# Designing a minibinder for an ATPase from Fundicoccus ignavus

Target ATPase: MANINELVERVVSKETNLLEEKVANRRIETHKALEKKKNEYREKLNVEKEKIDSKIKERYQISRQSQNIAHRDQLLTEKQSLLQEVFAAAQTALDQISTEELQAFFLDVVQQFKHQGQLMILLGEVSQEKITQAWLDTLNIEGVQLQLSPNIITQEGGFIIERGGIQYNFLNETLIQDAKTKMTVEIARLFNQ

Starting binder: MDEDETDKRREILEELAWVLLMLIPFLMPRIDGGGGKPNSPYARLIIKVLKIALERVLKPIDQ

Co-folded model of the target and the binder:
């Protein structure tokens, strides 16, 4: 009889200690799992933060490069606009050259046609009073006969030389366009650096 | 006309004038082919009218 109460207390104490040990172990496991999750989230957050920072840095560099390109493109556009003004003014100046200057140029061109026989000359409207058949007849170019065509090229200056169906174009617009084309590649290289 | 815009335009035109002078040897007549000669009648005519054109583009700024 005296030992029954001691036996019950031993069994209760043993079961209580076993339960307390299980709870303590579960708390350790839960704490360990929580710390692992916190570290996982901490690492994920750092990775996303670094990813965002890298993306912001990249956007800033792209924006700065885009701004520099835009400034260069605006400057190139302004240079090309002024270049167009210069060539337009050059065509106007070419239309306004003196009779003597046009005749000197014409004579130098026709000298390259020595011994080519019959040449037909088509005049631009702007230039028609500067080159006449009477003046052509005063020229003594070996092996060349010069004849004005009755066909006038409207709204043009300068002339076309026709030999055997081949046309050699010396119209003012063509002369300026040829100069512009030959120079534009080199001008773009020098302006673009 | 704005003074800053006038100075910028003048600087561009001076650069164009220097570039055009450097390109004179490369002007080619339609008949001659190949590289242009400084004495060619085409080159002389184009240089003259480009010089006049540069002067005219500058003068509207000064008026």
């Amino acid at each position: 009889m005296a030992n029954i109460n001691e036996l019950v207390e031993r069994v209760v104490s043993k079961e209580t200690n076993l339960l307390e040990e299980k709870v303590a172990n579960r708390r350790i496991e839960t704490h360990k799992a929580l710390e692992k999750k916190k570290n996982e989230y901490r690492e994920k957050l750092n990775v996303e933060k670094e990813k965002i920072d890298s993306k912001i840095k990249e956007r800033y560099q792209i924006s700065r490069q885009s701004q520099n390109i835009a400034h260069r493109d605006q400057l190139l556009t302004e240079k090309q606009s002024l270049l167009q003004e210069v060539f337009a003014a050059a065509q106007t100046a070419l239309d306004q050259i003196s009779t003597e200057e046009l005749q000197a140029f014409f004579l130098d061109v026709v000298q390259q046609f020595k011994h080519q026989g019959q040449l037909m000359i088509l005049l631009g409207e702007v230039s028609q009073e500067k080159i006449t058949q009477a003046w052509l007849d005063t020229l003594n170019i070996e092996g060349v006969q010069l004849q004005l065509s009755p066909n006038i090229i409207t709204q043009e200056g300068g002339f076309i030389i026709e030999r055997g169906g081949i046309q050699y174009n010396f119209l003012n617009e063509t002369l300026i366009q040829d100069a512009k084309t030959k120079m534009t590649v080199e001008i773009a290289r020098l302006f673009n650096q | 006309m704005d003074e800053d815009e006038t100075d910028k335009r003048r600087e561009i035109l001076e650069e164009l004038a220097w570039v055009l002078l450097m390109l004179i040897p490369f002007l080619m007549p339609r008949i001659d082919g190949g590289g242009g000669k400084p004495n060619s009648p085409y080159a002389r005519l184009i240089i003259k009218v480009l010089k006049i054109a540069l002067e005219r583009v500058l003068k509207p700024i000064d008026q």

All structures and binding outcomes here are computed, not measured.

## Helix contacts and the connecting loop

Round 1 changes K8→H in the binder's first helix, and the modelled interaction gets stronger. Lysine's salt bridge with the target's E78 becomes a hydrogen bond from histidine, while the second helix loses contacts with the target's A90 and A179. These shifts do not readily explain the gain. H8 enters the parent sequence.

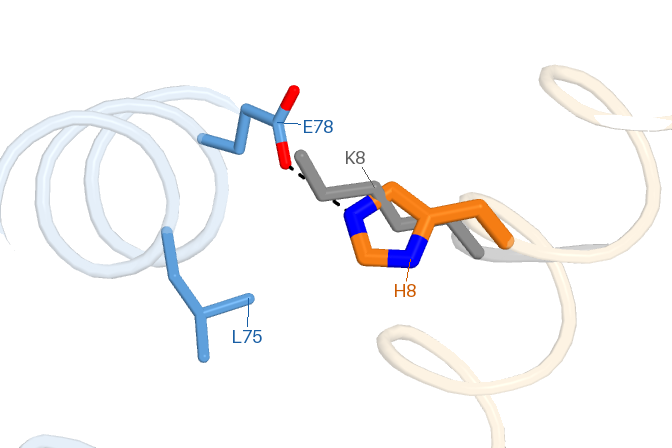
K8→H beside target L75 and E78, with the old side chain gray, the new one orange and target residues blue. Each close-up shows one of several predicted models, with close polar atoms joined by dashes; the text goes by what most predictions agree on, which may be fewer bonds.

In round 2, V49→T in the second helix is predicted to bind worse. Threonine touches the target's A93 and L94 just as valine does, but replaces a methyl with a hydroxyl, which is probably costly in these nonpolar surroundings. V49 stays.

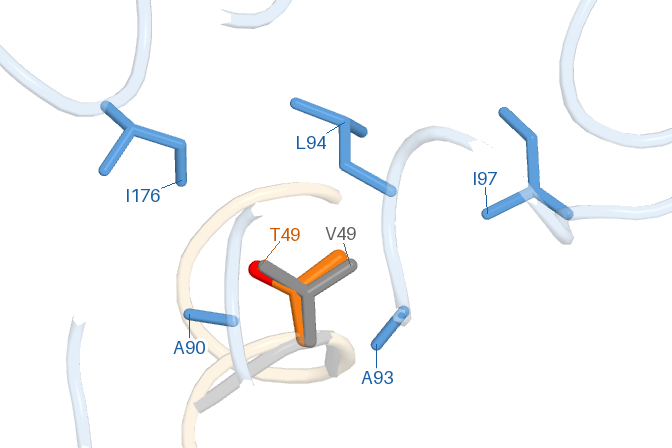
V49→T among target A90, A93, L94, I97 and I176.

Round 3 tries I31→F in the loop, with a roughly neutral predicted effect. Isoleucine rests against the target's Q112 and F170, whereas phenylalanine finds no stable partner. New packing elsewhere, against target A179, M183 and E186, may compensate. The parent keeps I31.

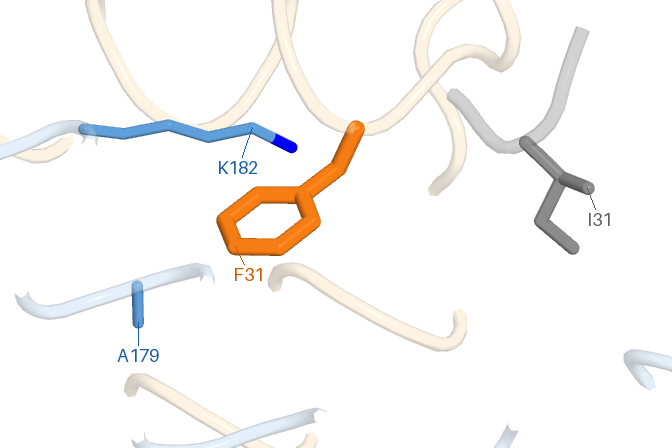
I31→F near target A179 and K182, with the old binder overlaid on the new pose.

Round 4 pairs R9→K with L27→M, and the modelled interaction weakens. K9 still lies against the target's L82 but lacks arginine's salt bridge to E85. Residue 27 keeps target M183 while trading K182 for A179, and the binder's Y42 loses its hold on target L175. Either change could be responsible, and neither is kept.

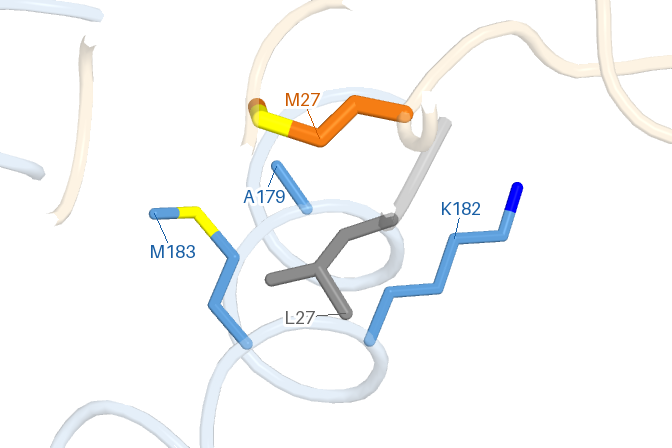
L27→M beside target A179, K182 and M183.

Round 5 combines R9→A and L13→I, which are predicted to be strongly deleterious. Both original residues pack against the target's L82, and the variant cannot be placed on the target with confidence. Alanine cannot form the E85 salt bridge, and β-branched isoleucine suits a helix less well than leucine, but their effects cannot be separated. The parent is unchanged.

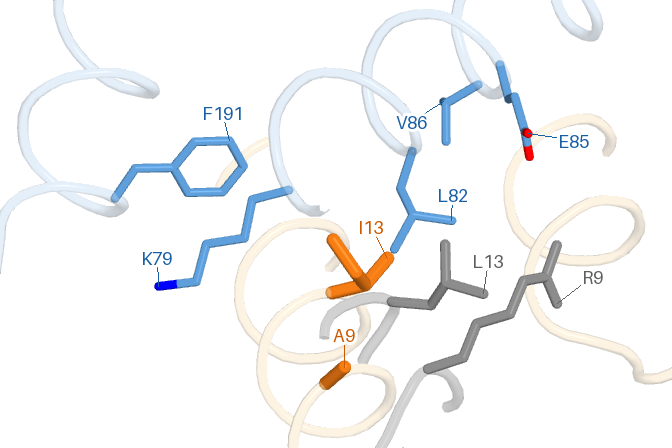
R9→A and L13→I with target K79, L82, E85, V86 and F191.

## Around target F105 and E78

With Y42→R and I46→L in round 6, the binder is predicted to bind better. Arginine preserves tyrosine's packing against the target's F105 and L175, adds F170, and hydrogen-bonds to the backbone of N169 instead of L175. L46 settles against target A179, which isoleucine only grazes. The binder's L16 and L27 also gain contacts. A closer fit may explain the gain, though neither change can be credited alone. Both join the parent sequence.

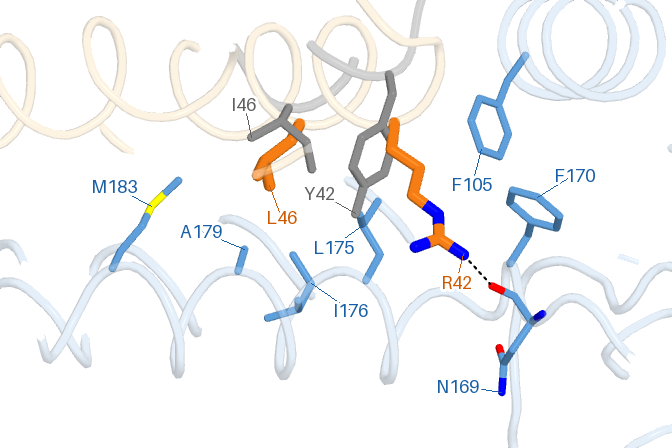
Y42→R and I46→L among target F105, N169, F170, L175, I176, A179 and M183.

Round 7 tests H8→R and leaves the modelled interaction about the same. Arginine replaces the hydrogen bond to the target's E78 with a salt bridge and also touches L75. As with the original lysine, a full positive charge brings no evident advantage here, so H8 remains.

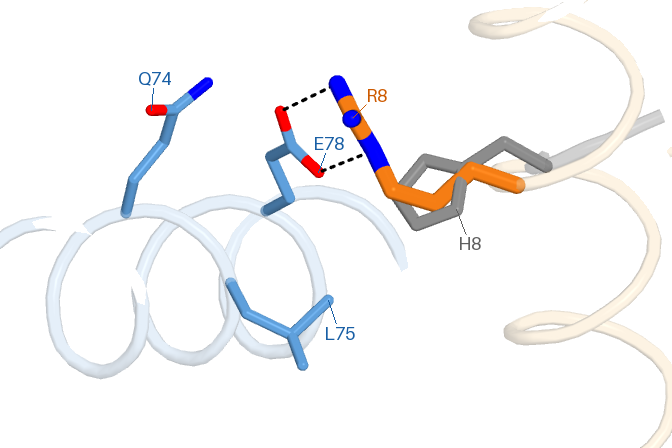
H8→R beside target Q74, L75 and E78.

In round 8, P41→S is predicted to be deleterious. Proline, in the second helix, nestles against the target's F105, D108, V109 and Q112. Serine retains only D108, and the binder's R44 loses its salt bridge to that residue. The rigid, nonpolar ring probably both fills this spot and positions the helix. P41 is retained.

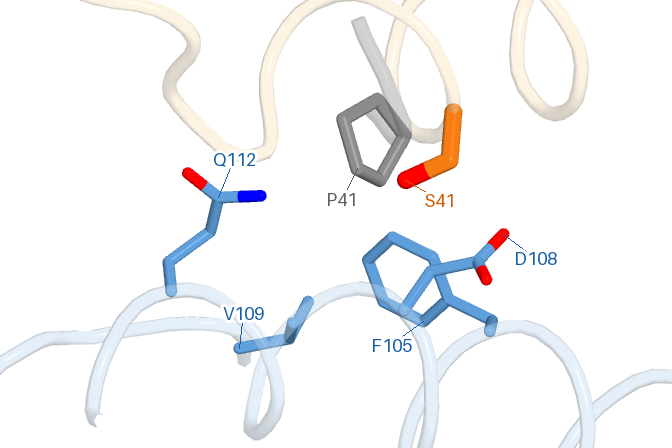
P41→S against target F105, D108, V109 and Q112.

## The loop and the flanking helices

Round 9 makes the loop change P38→G, and the modelled interaction strengthens. Neither residue has a lasting contact with the target, and the binder's V19 loses contact with target L190, so the contacts offer no explanation. Glycine may let the loop adopt a more suitable shape. G38 is carried forward.

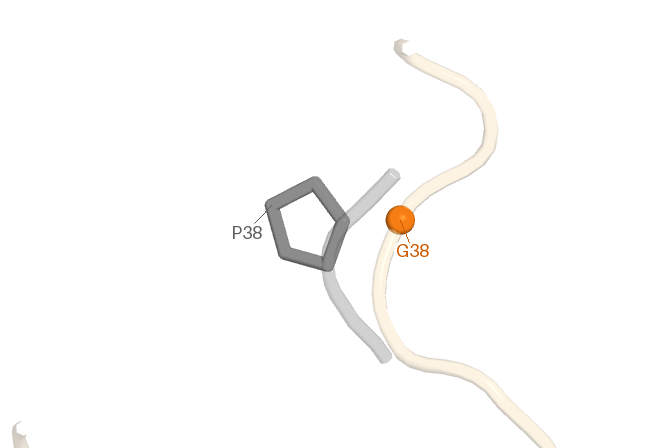
P38→G, with the old binder overlaid on the new pose and no target residue close enough to draw.

Round 10 takes R9→K alone, which is predicted to be about neutral. Lysine again keeps the target's L82 and gives up the E85 salt bridge, suggesting that the bridge is dispensable. This points to L27→M, or the combination, as the problem in round 4, although the parent has since changed. R9 stays.

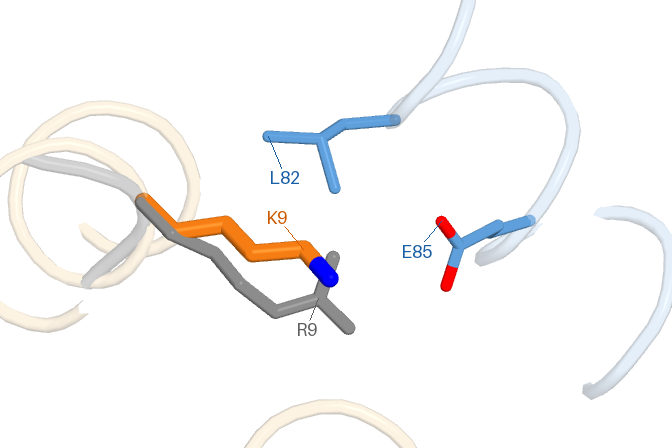
R9→K beside target L82 and E85.

Round 11 brings D32→E together with L50→D, and the variant is predicted to bind far worse. In the parent, D32 touches the target's Q112 and L50 packs against F87; the variant has no reliable bound arrangement. A carboxylate on a hydrophobic face is the likelier cause than a slightly longer loop residue, but this pair cannot establish that. Both are discarded.

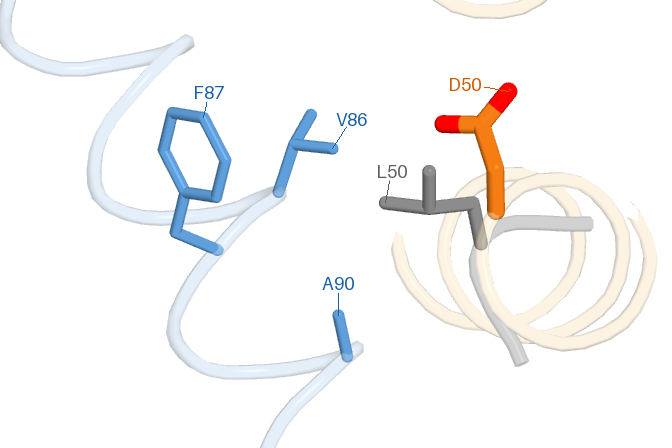
L50→D facing target V86, F87 and A90.

In round 12, K37→P in the loop and P60→K near the end of the second helix are together predicted to be beneficial. Neither position steadily touches the target before or after, and the binder's P41 loses contact with target Q112. The benefit may be conformational, since proline restricts a loop and lysine suits a helix better than proline does. Both enter the parent sequence, with their separate effects unknown.

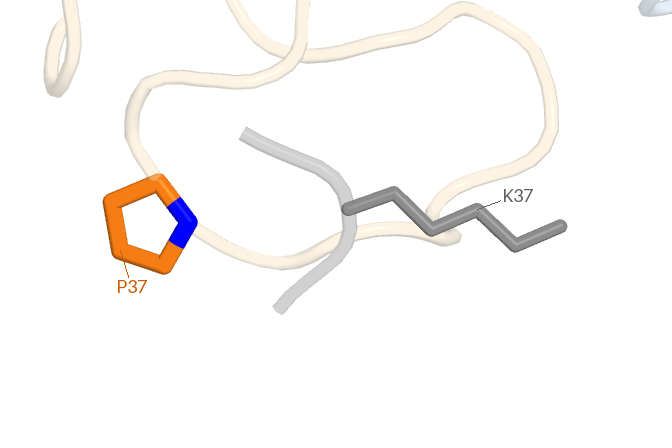
K37→P, with the old binder overlaid on the new pose and no target residue within drawing range.

## The hydrophobic face

Round 13 combines H8→R with L16→F, giving a weaker modelled interaction. R8 again forms a salt bridge with the target's E78. F16 keeps leucine's contacts with target L82 and L83, but loses I187 and reaches K79 and F191, while the binder's L27 leaves target E186. Since H8→R is neutral in round 7, the bulkier ring is the likelier cause. Neither change is adopted.

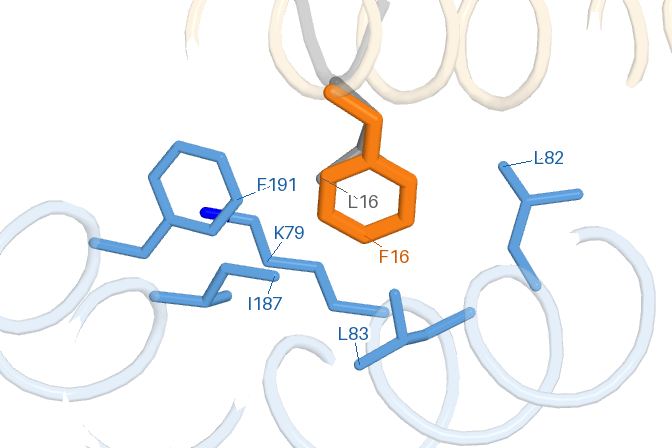
L16→F among target K79, L82, L83, I187 and F191.

Round 14 returns to V49→T, and the updated parent is also predicted to bind worse with it. Threonine keeps the target's A93 and L94 and adds A90, but the binder's R30, I31 and P41 lose contacts with target Q112, F113 and V109, respectively. The repeated result supports the idea that this site disfavors a hydroxyl. Valine is kept.

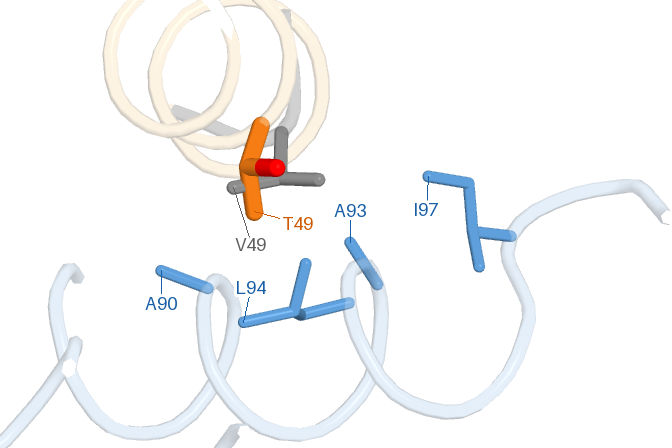
V49→T beside target A90, A93, L94 and I97.

Round 15 makes L50→E, and the modelled interaction becomes much weaker. Leucine's packing against the target's F87 gives way to a complex with no dependable placement. Burying a charge here probably costs too much, which also supports L50→D as a sufficient explanation for round 11. L50 stays.

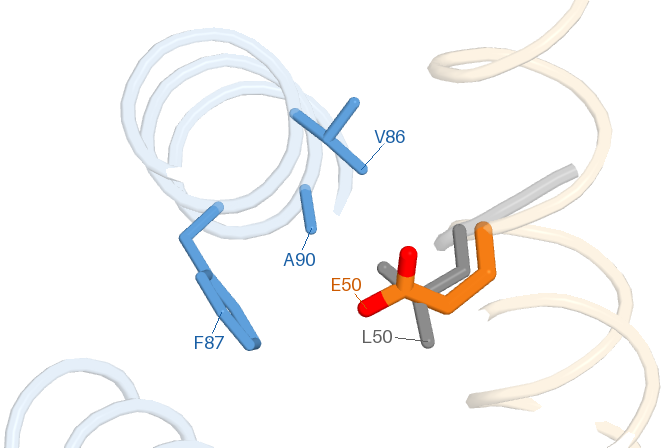
L50→E facing target V86, F87 and A90.

## What the target wants

The best design is the parent from round 12, carrying K8→H, K37→P, P38→G, Y42→R, I46→L and P60→K. It is predicted to bind far better than the starting binder, with a confidently modelled interface.

Final binder: MDEDETDHRREILEELAWVLLMLIPFLMPRIDGGGGPGNSPRARLLIKVLKIALERVLKKIDQ

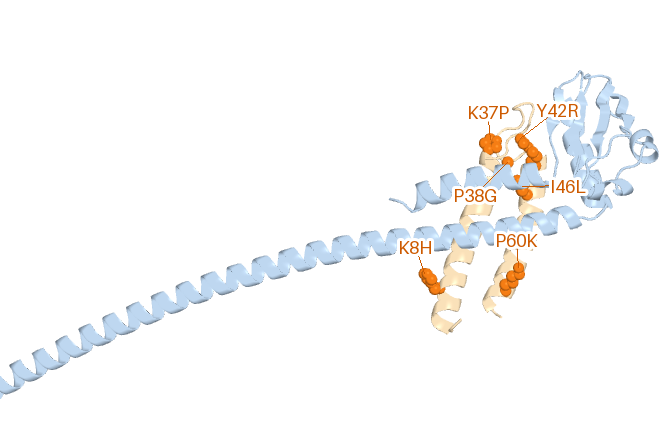
The final complex, with the target pale blue, the binder pale orange and side chains that differ from the start as orange spheres.

The predictions favor aliphatic side chains across the target's hydrophobic face. In the binder's first helix, I12, L13 and L16 cover target L82, V19 meets I187 and F191, and L20, L23, I24 and L27 gather around M183. In the second, L45 and V49 meet target L94, L50 meets F87, and A53, L54 and V57 cover V86. Many of these positions are untested, so their role rests on modelled contacts alone.

Around the target's F105 and L175, the predictions favor the binder's P41 and the pairing of R42 with L46. At the polar edge, they prefer histidine to lysine at binder position 8, opposite target E78, with arginine about equal to histidine in a later parent. Position 9 accepts arginine or lysine. Away from the target, they favor G38 and the combination of P37 and K60, possibly through backbone shape.

The predictions argue most clearly against an acidic residue at binder position 50, threonine at 49 and serine at 41. The pairing of A9 with I13 is also strongly disfavored, while the evidence against phenylalanine at 16 and methionine at 27 is indirect.